The target is a bacterial helix-turn-helix domain-containing protein.

Target sequence: MHEIMNAKGGQDTSRALLSGWISRADLAQELEVTEGTLRRWTLERWGPPCIRAGRKIYYRRSAVIEWLEDQEAADLRRARRGARR

Starting nanobody, numbered sequentially along the chain: QVQLVESGGGLVQPGGSLRLSCAASGITGPVVIAGWYRQAPGKQRELVARSYLLGYTEYADSVKGRFTISRDNDKSTVYLQMNSLKPEDTAVYYCNIGLLDPRPRIIRTSWGQGTQVTVSS

Structure prediction before any mutation:
Amino acid sequence: MHEIMNAKGGQDTSRALLSGWISRADLAQELEVTEGTLRRWTLERWGPPCIRAGRKIYYRRSAVIEWLEDQEAADLRRARRGARR
Amino acid sequence: QVQLVESGGGLVQPGGSLRLSCAASGITGPVVIAGWYRQAPGKQRELVARSYLLGYTEYADSVKGRFTISRDNDKSTVYLQMNSLKPEDTAVYYCNIGLLDPRPRIIRTSWGQGTQVTVSS
């Protein structure tokens, strides 16, 4: 894995509509969980994939959306199987 | 137990507007997915609009530029603003939501009972 960013002048990656990335802190806020929770999900190989850029963790926004779509599909499959028996 | 109640449907003339609402109760976690689907008689249910976290939305091609999905977090309500309505928009409209449940770490989907929209001159 190659480092994606060596931020000059700081760790702050400006969030923009076209940036395509969201920090772990901001994603935690959006999901109403803690950063520690997101870290545990990653360690347990669950949740959206992330990368390390220096000392910061980032999530590609499209990957978060794809992960949500995958979870929705899994729930629909469970609901269909719940009607078995 | 999550319950979804759709409202705002009705009879409207072509070119008119309606705003559908989907009021959610029993919410126990963040709403990470919200959507509107529709089903016309004799047809399969089709996606109309979907909203995800982070401001991402998706629309059926037939409604792009005319319909807007939105959400009011304070009221636990999902909306569909429908402008420039056409007879082919006639259908029962259903909302759904996906809730993040951190235990057992799944997203649970819930559906409403539907509201009728009829566009007729």

Every structure and outcome here is a computational prediction, and none has been measured at the bench.

The first candidate, L54->N in the binder's CDR2, ranks worse than the starting design. The leucine lies against target E30, R61 and V64, and its backbone hydrogen-bonds to R61. With asparagine there, the model cannot place the nanobody reliably. A small polar amide is probably a poor substitute for leucine against a valine and the aliphatic stems of two charged side chains. The start remains the working design.

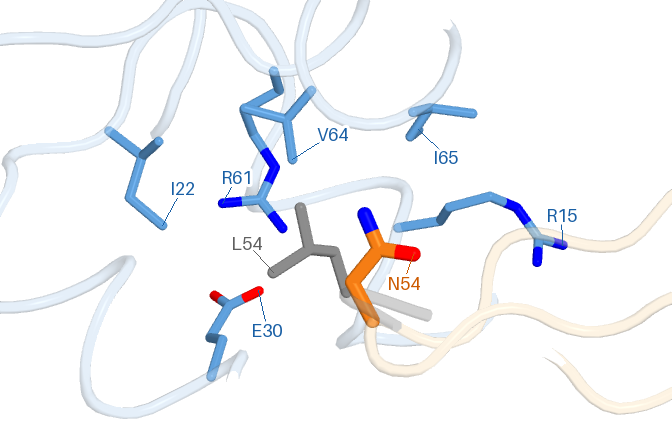
L54->N near target I22, E30, R61, V64 and I65, with the old side chain in gray, the new one in orange and target residues in blue. Here and below, any dashes link polar atoms that lie close in one sampled model; the text goes by what most predictions agree on, which may be fewer bonds.

I33->K, in CDR1, is expected to hurt. The isoleucine rests on target L68 and E72, both in one helix. Lysine could in principle pair with the glutamate, but no dependable binding mode emerges, perhaps because it puts a charge beside L68. I33 stays.

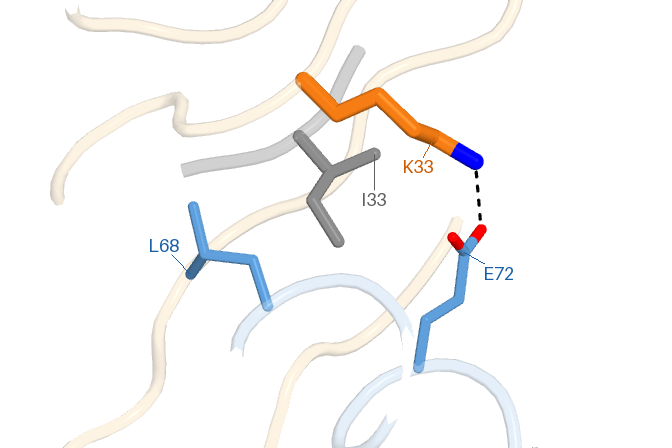
I33->K with target L68 and E72.

With I106->R in CDR3, the modelled interaction gets stronger. The isoleucine leans on target R78, and the arginine does too, while bringing two positive charges close together. Arginines can stack through their flat guanidinium groups, so the pairing is plausible, but the contacts do not explain the gain. R106 enters the working design.

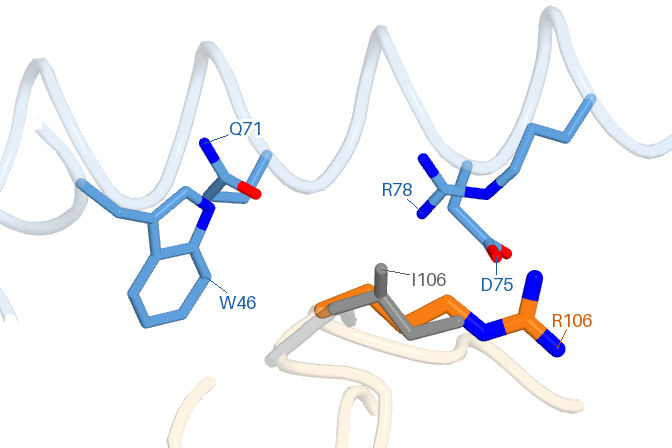
I106->R with target W46, Q71, D75 and R78.

P104->L, also in CDR3, scores above the working design. Neither residue makes a lasting contact with the target, yet binder P102 now meets target V33, and binder I107 reaches target L68. Removing proline's backbone constraint may let the loop settle differently, which would make the benefit indirect. L104 is carried forward.

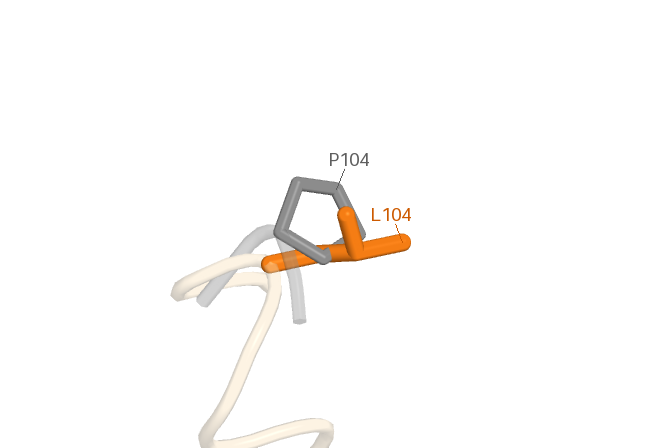
P104->L, with no target residue near enough to be drawn.

The replacement I33->M ranks worse. Methionine keeps the contact with target E72 but gives up L68, and a contact gained between binder R105 and target W41 evidently does not compensate. Being hydrophobic seems insufficient here: the branched shape of isoleucine may fit L68 better than a flexible, unbranched chain. The working design keeps I33.

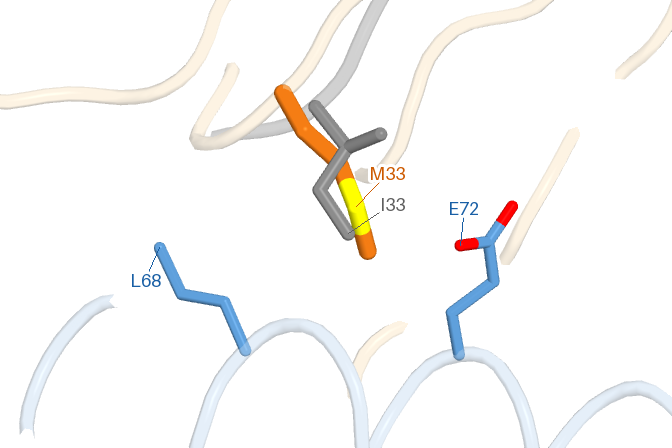
I33->M with target L68 and E72.

Y56->I, in CDR2, scores about level with the working design. The tyrosine touches target R61 and I65, whereas isoleucine touches only I65. The ring's contact with R61 therefore appears to contribute little. With nothing gained, Y56 is retained.

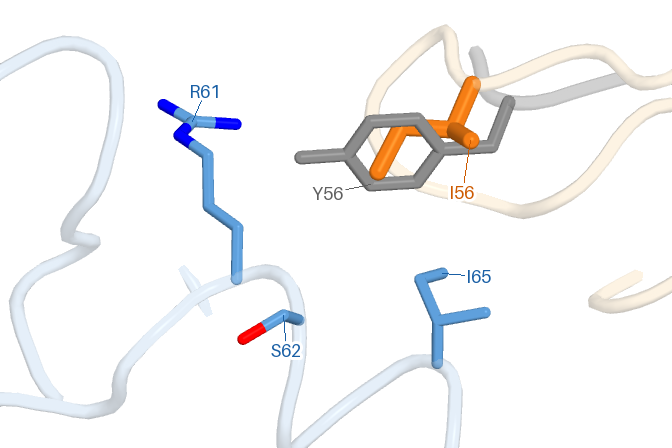
Y56->I with target R61, S62 and I65.

For Y52->R in CDR2, the modelled interaction gets much weaker. The tyrosine lies across target I65 and E69 and hydrogen-bonds to E69. Arginine still touches both and forms salt bridges with E69 and E72, which looks attractive on paper. Nearby, binder I33 loses target L68 as binder L53 picks it up. The aromatic ring may cover this helix face better than arginine, and binder R50 already supplies a partner for E72, though the contacts alone hardly account for so large a drop. Y52 stays.

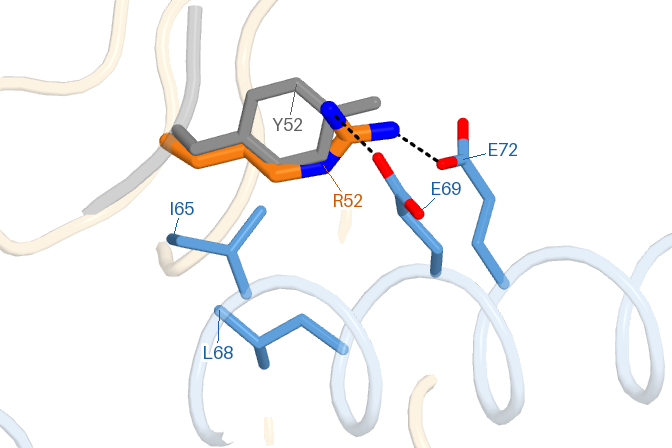
Y52->R with target I65, L68, E69 and E72.

I107->L, in CDR3, is expected to help. Isoleucine contacts target L68 and Q71, while leucine, branching one carbon farther out, lies on Q71 and E72. Other parts of the interface adjust too: binder Y56 reaches target S14 and L18, binder T57 makes a backbone hydrogen bond with S14, and binder L100 leaves target L31. The gain could come from the local fit or from this wider resettling. L107 joins the working design.

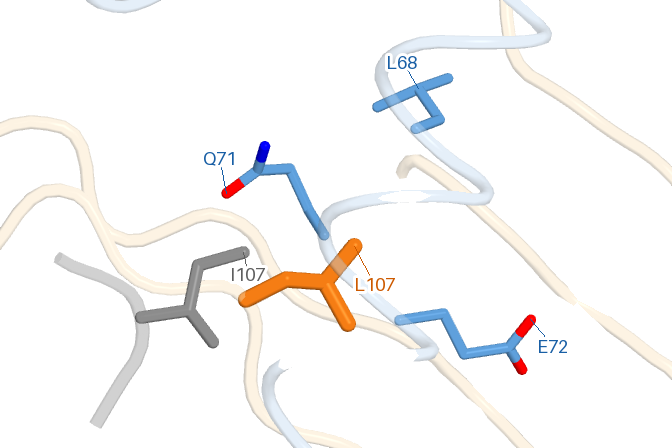
I107->L with target L68, Q71 and E72.

The candidate with L54->K scores far below the working design. Where leucine nestles against target E30, R61 and V64, lysine only grazes E30, and the nanobody shifts on the target. The contacts of binder Y56 and T57 with target S14 and L18 disappear, while binder V32 and L53 move onto target L31 and V64, respectively. Taken with the asparagine result, this suggests that the site needs a nonpolar side chain, even with a glutamate at hand. L54 is kept.

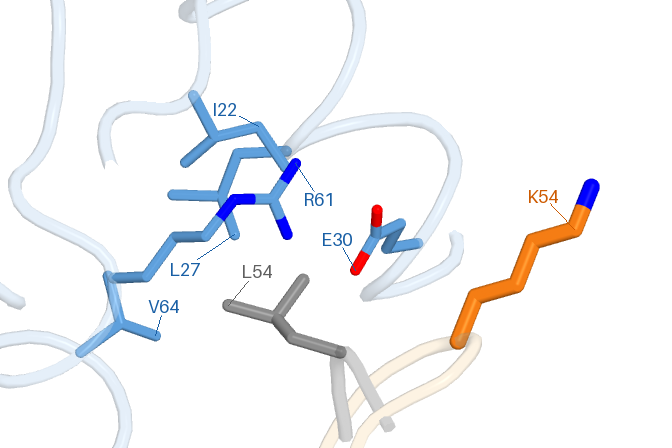
L54->K with target I22, L27, E30, R61 and V64.

P30->T + I33->V, both in CDR1, ranks worse. Threonine preserves the proline's contacts with target L31 and E32 and adds a hydrogen bond to the L31 backbone. Valine, a carbon shorter than isoleucine, holds target E72 but loses L68. Binder Y52 takes up L68 and switches its hydrogen bond from target E69 to E72, and binder Y56 leaves target S14 and L18. The loss of L68 at position 33 echoes the methionine result, but neither replacement can be blamed alone. Both are dropped.

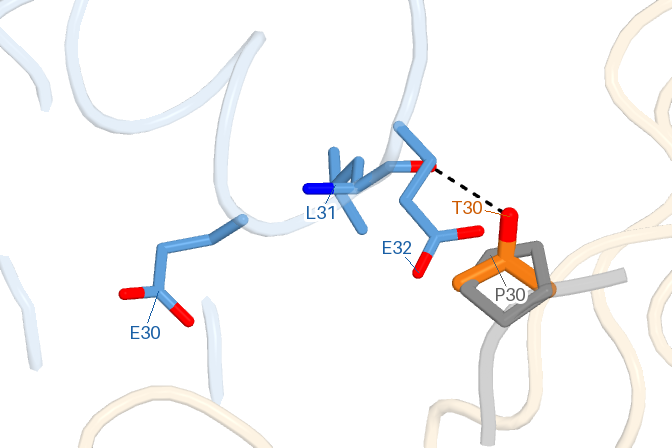
P30->T with target E30, L31 and E32.

With G29->L + G98->L, the modelled interaction gets stronger. Position 29, in CDR1, has no consistent target contact before or after. At position 98, in CDR3, leucine rests on target E72, which the glycine did not reach. Binder L54 adds target I22, and the backbone of binder L107 hydrogen-bonds to target D75. Meanwhile binder Y56 loses target S14, and binder I33 loses both L68 and E72, so those contacts are not indispensable in this setting. Filling space beside E72 is a reasonable explanation, but the two replacements are not tested separately. Both pass into the working design.

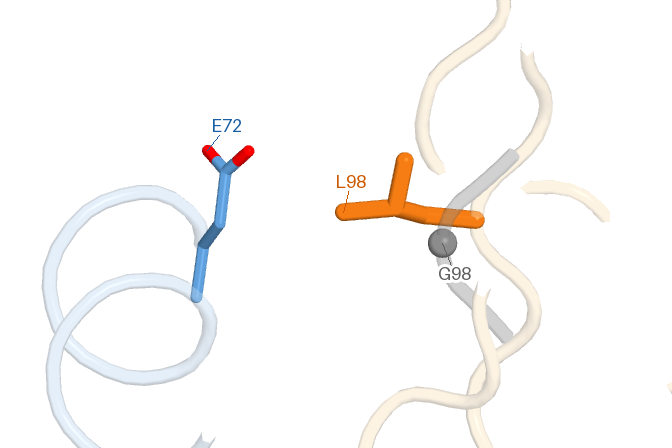
G98->L with target E72.

Y56->S leaves the modelled interaction essentially unchanged. The tyrosine now touches only target I65, and the much smaller serine does the same. As with isoleucine, the position seems indifferent to losing its ring. The working design keeps Y56.

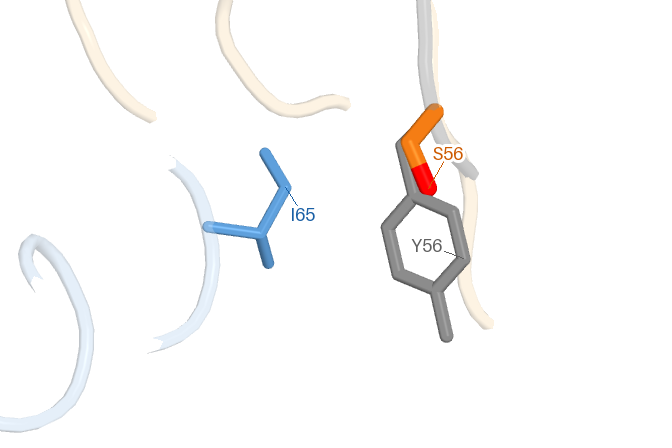
Y56->S with target I65.

E58->N, in CDR2, ranks about the same. The glutamate sits near target E69, a like charge, and asparagine removes that pairing without making a stable contact of its own. Any repulsion is presumably mild, perhaps screened by solvent. E58 remains.

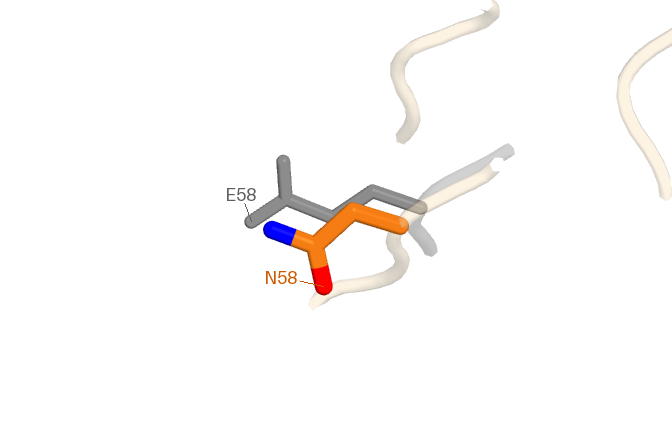
E58->N, with no target residue close enough to appear.

R108->H, in CDR3, is expected neither to help nor to hurt. Neither arginine nor histidine engages the target persistently, which fits a position outside the binding surface. The replacement is not adopted.

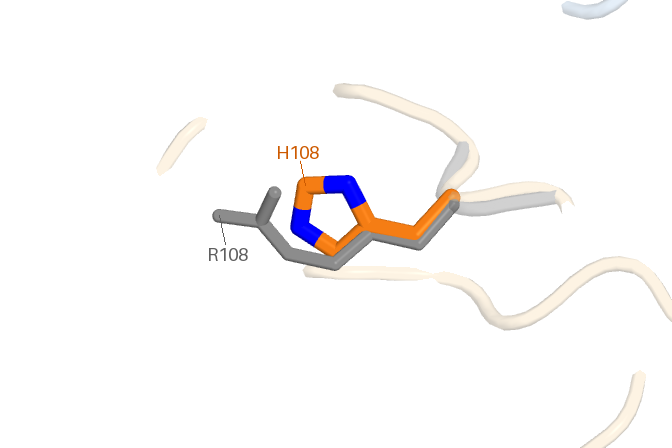
R108->H, with no target residue within drawing range.

L98->Y scores on a par with the working design. Tyrosine lies on target E72 as leucine does and adds a hydrogen bond to it. That bond may only repay the cost of taking the polar groups out of water, and either side chain seems adequate to fill the space. L98 stays.

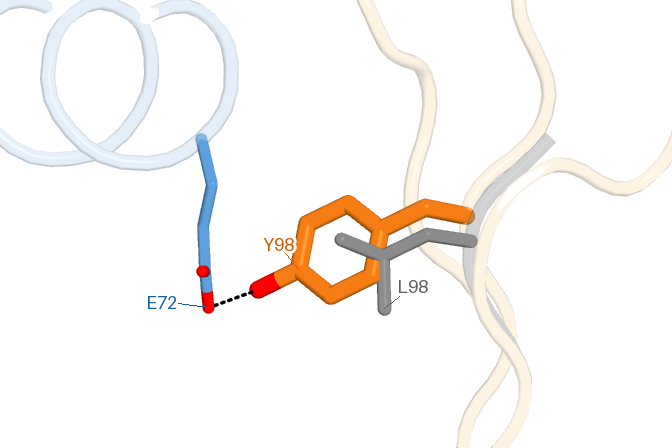
L98->Y with target E72.

L100->Y, in CDR3, ranks far worse. The leucine sits against target W67, having touched L31 and W41 in the starting design, so it occupies a distinctly hydrophobic part of the surface. With tyrosine, the model finds no reliable placement for the nanobody. The longer, rigid ring and its hydroxyl probably cannot be accommodated there. L100 is retained.

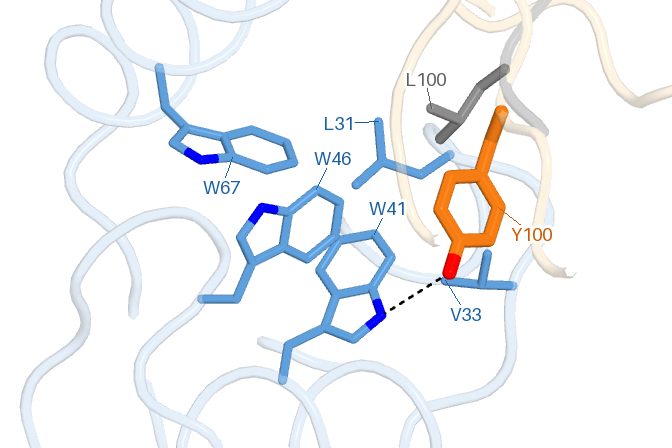
L100->Y with target L31, V33, W41, W46 and W67.

The best design overall carries G29->L + G98->L + P104->L + I106->R + I107->L. It ranks far better than the start, and its interface is predicted with confidence.

Final sequence: QVQLVESGGGLVQPGGSLRLSCAASGITLPVVIAGWYRQAPGKQRELVARSYLLGYTEYADSVKGRFTISRDNDKSTVYLQMNSLKPEDTAVYYCNILLLDPRLRRLRTSWGQGTQVTVSS

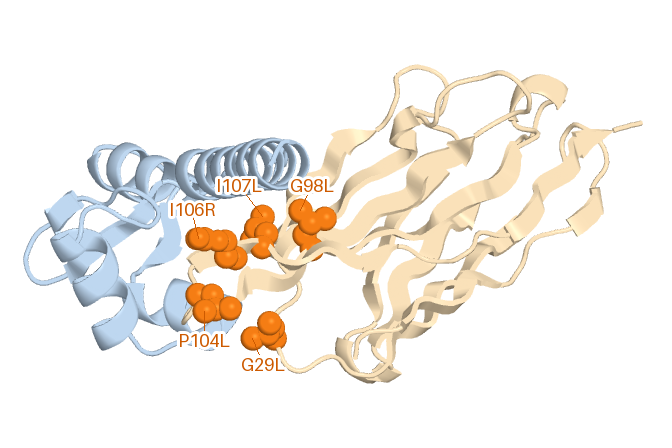
The final complex, with the target in pale blue, the binder in pale orange and side chains that differ from the start as orange spheres.

The predictions favor a binder that covers the target's hydrophobic patches with well-fitted nonpolar side chains. The clearest preferences are leucine at binder position 54, against target I22, E30, R61 and V64; leucine at 100, against target W67; and tyrosine at 52, lying on target I65 and hydrogen-bonding to E69. Along the same target helix, leucine is favored over isoleucine at binder 107, beside Q71 and E72, and either leucine or tyrosine serves at 98. Isoleucine is the safest choice at binder 33, although it ends without a steady contact. In CDR3, leucine at 104 and arginine at 106 are also favored, for less evident reasons.

The modelled interface also includes binder P30 and L53 around target L31, binder V32 on target L68, binder P102 on target V33 and W41, and salt bridges from binder R50 and R105 to target E72 and E44, respectively. Binder positions 56, 58 and 108 tolerate the replacements tried. The predictions argue against polar or charged residues at 54, a bulky aromatic at 100, and positive charges at 33 or 52, however inviting the neighbouring target glutamates look.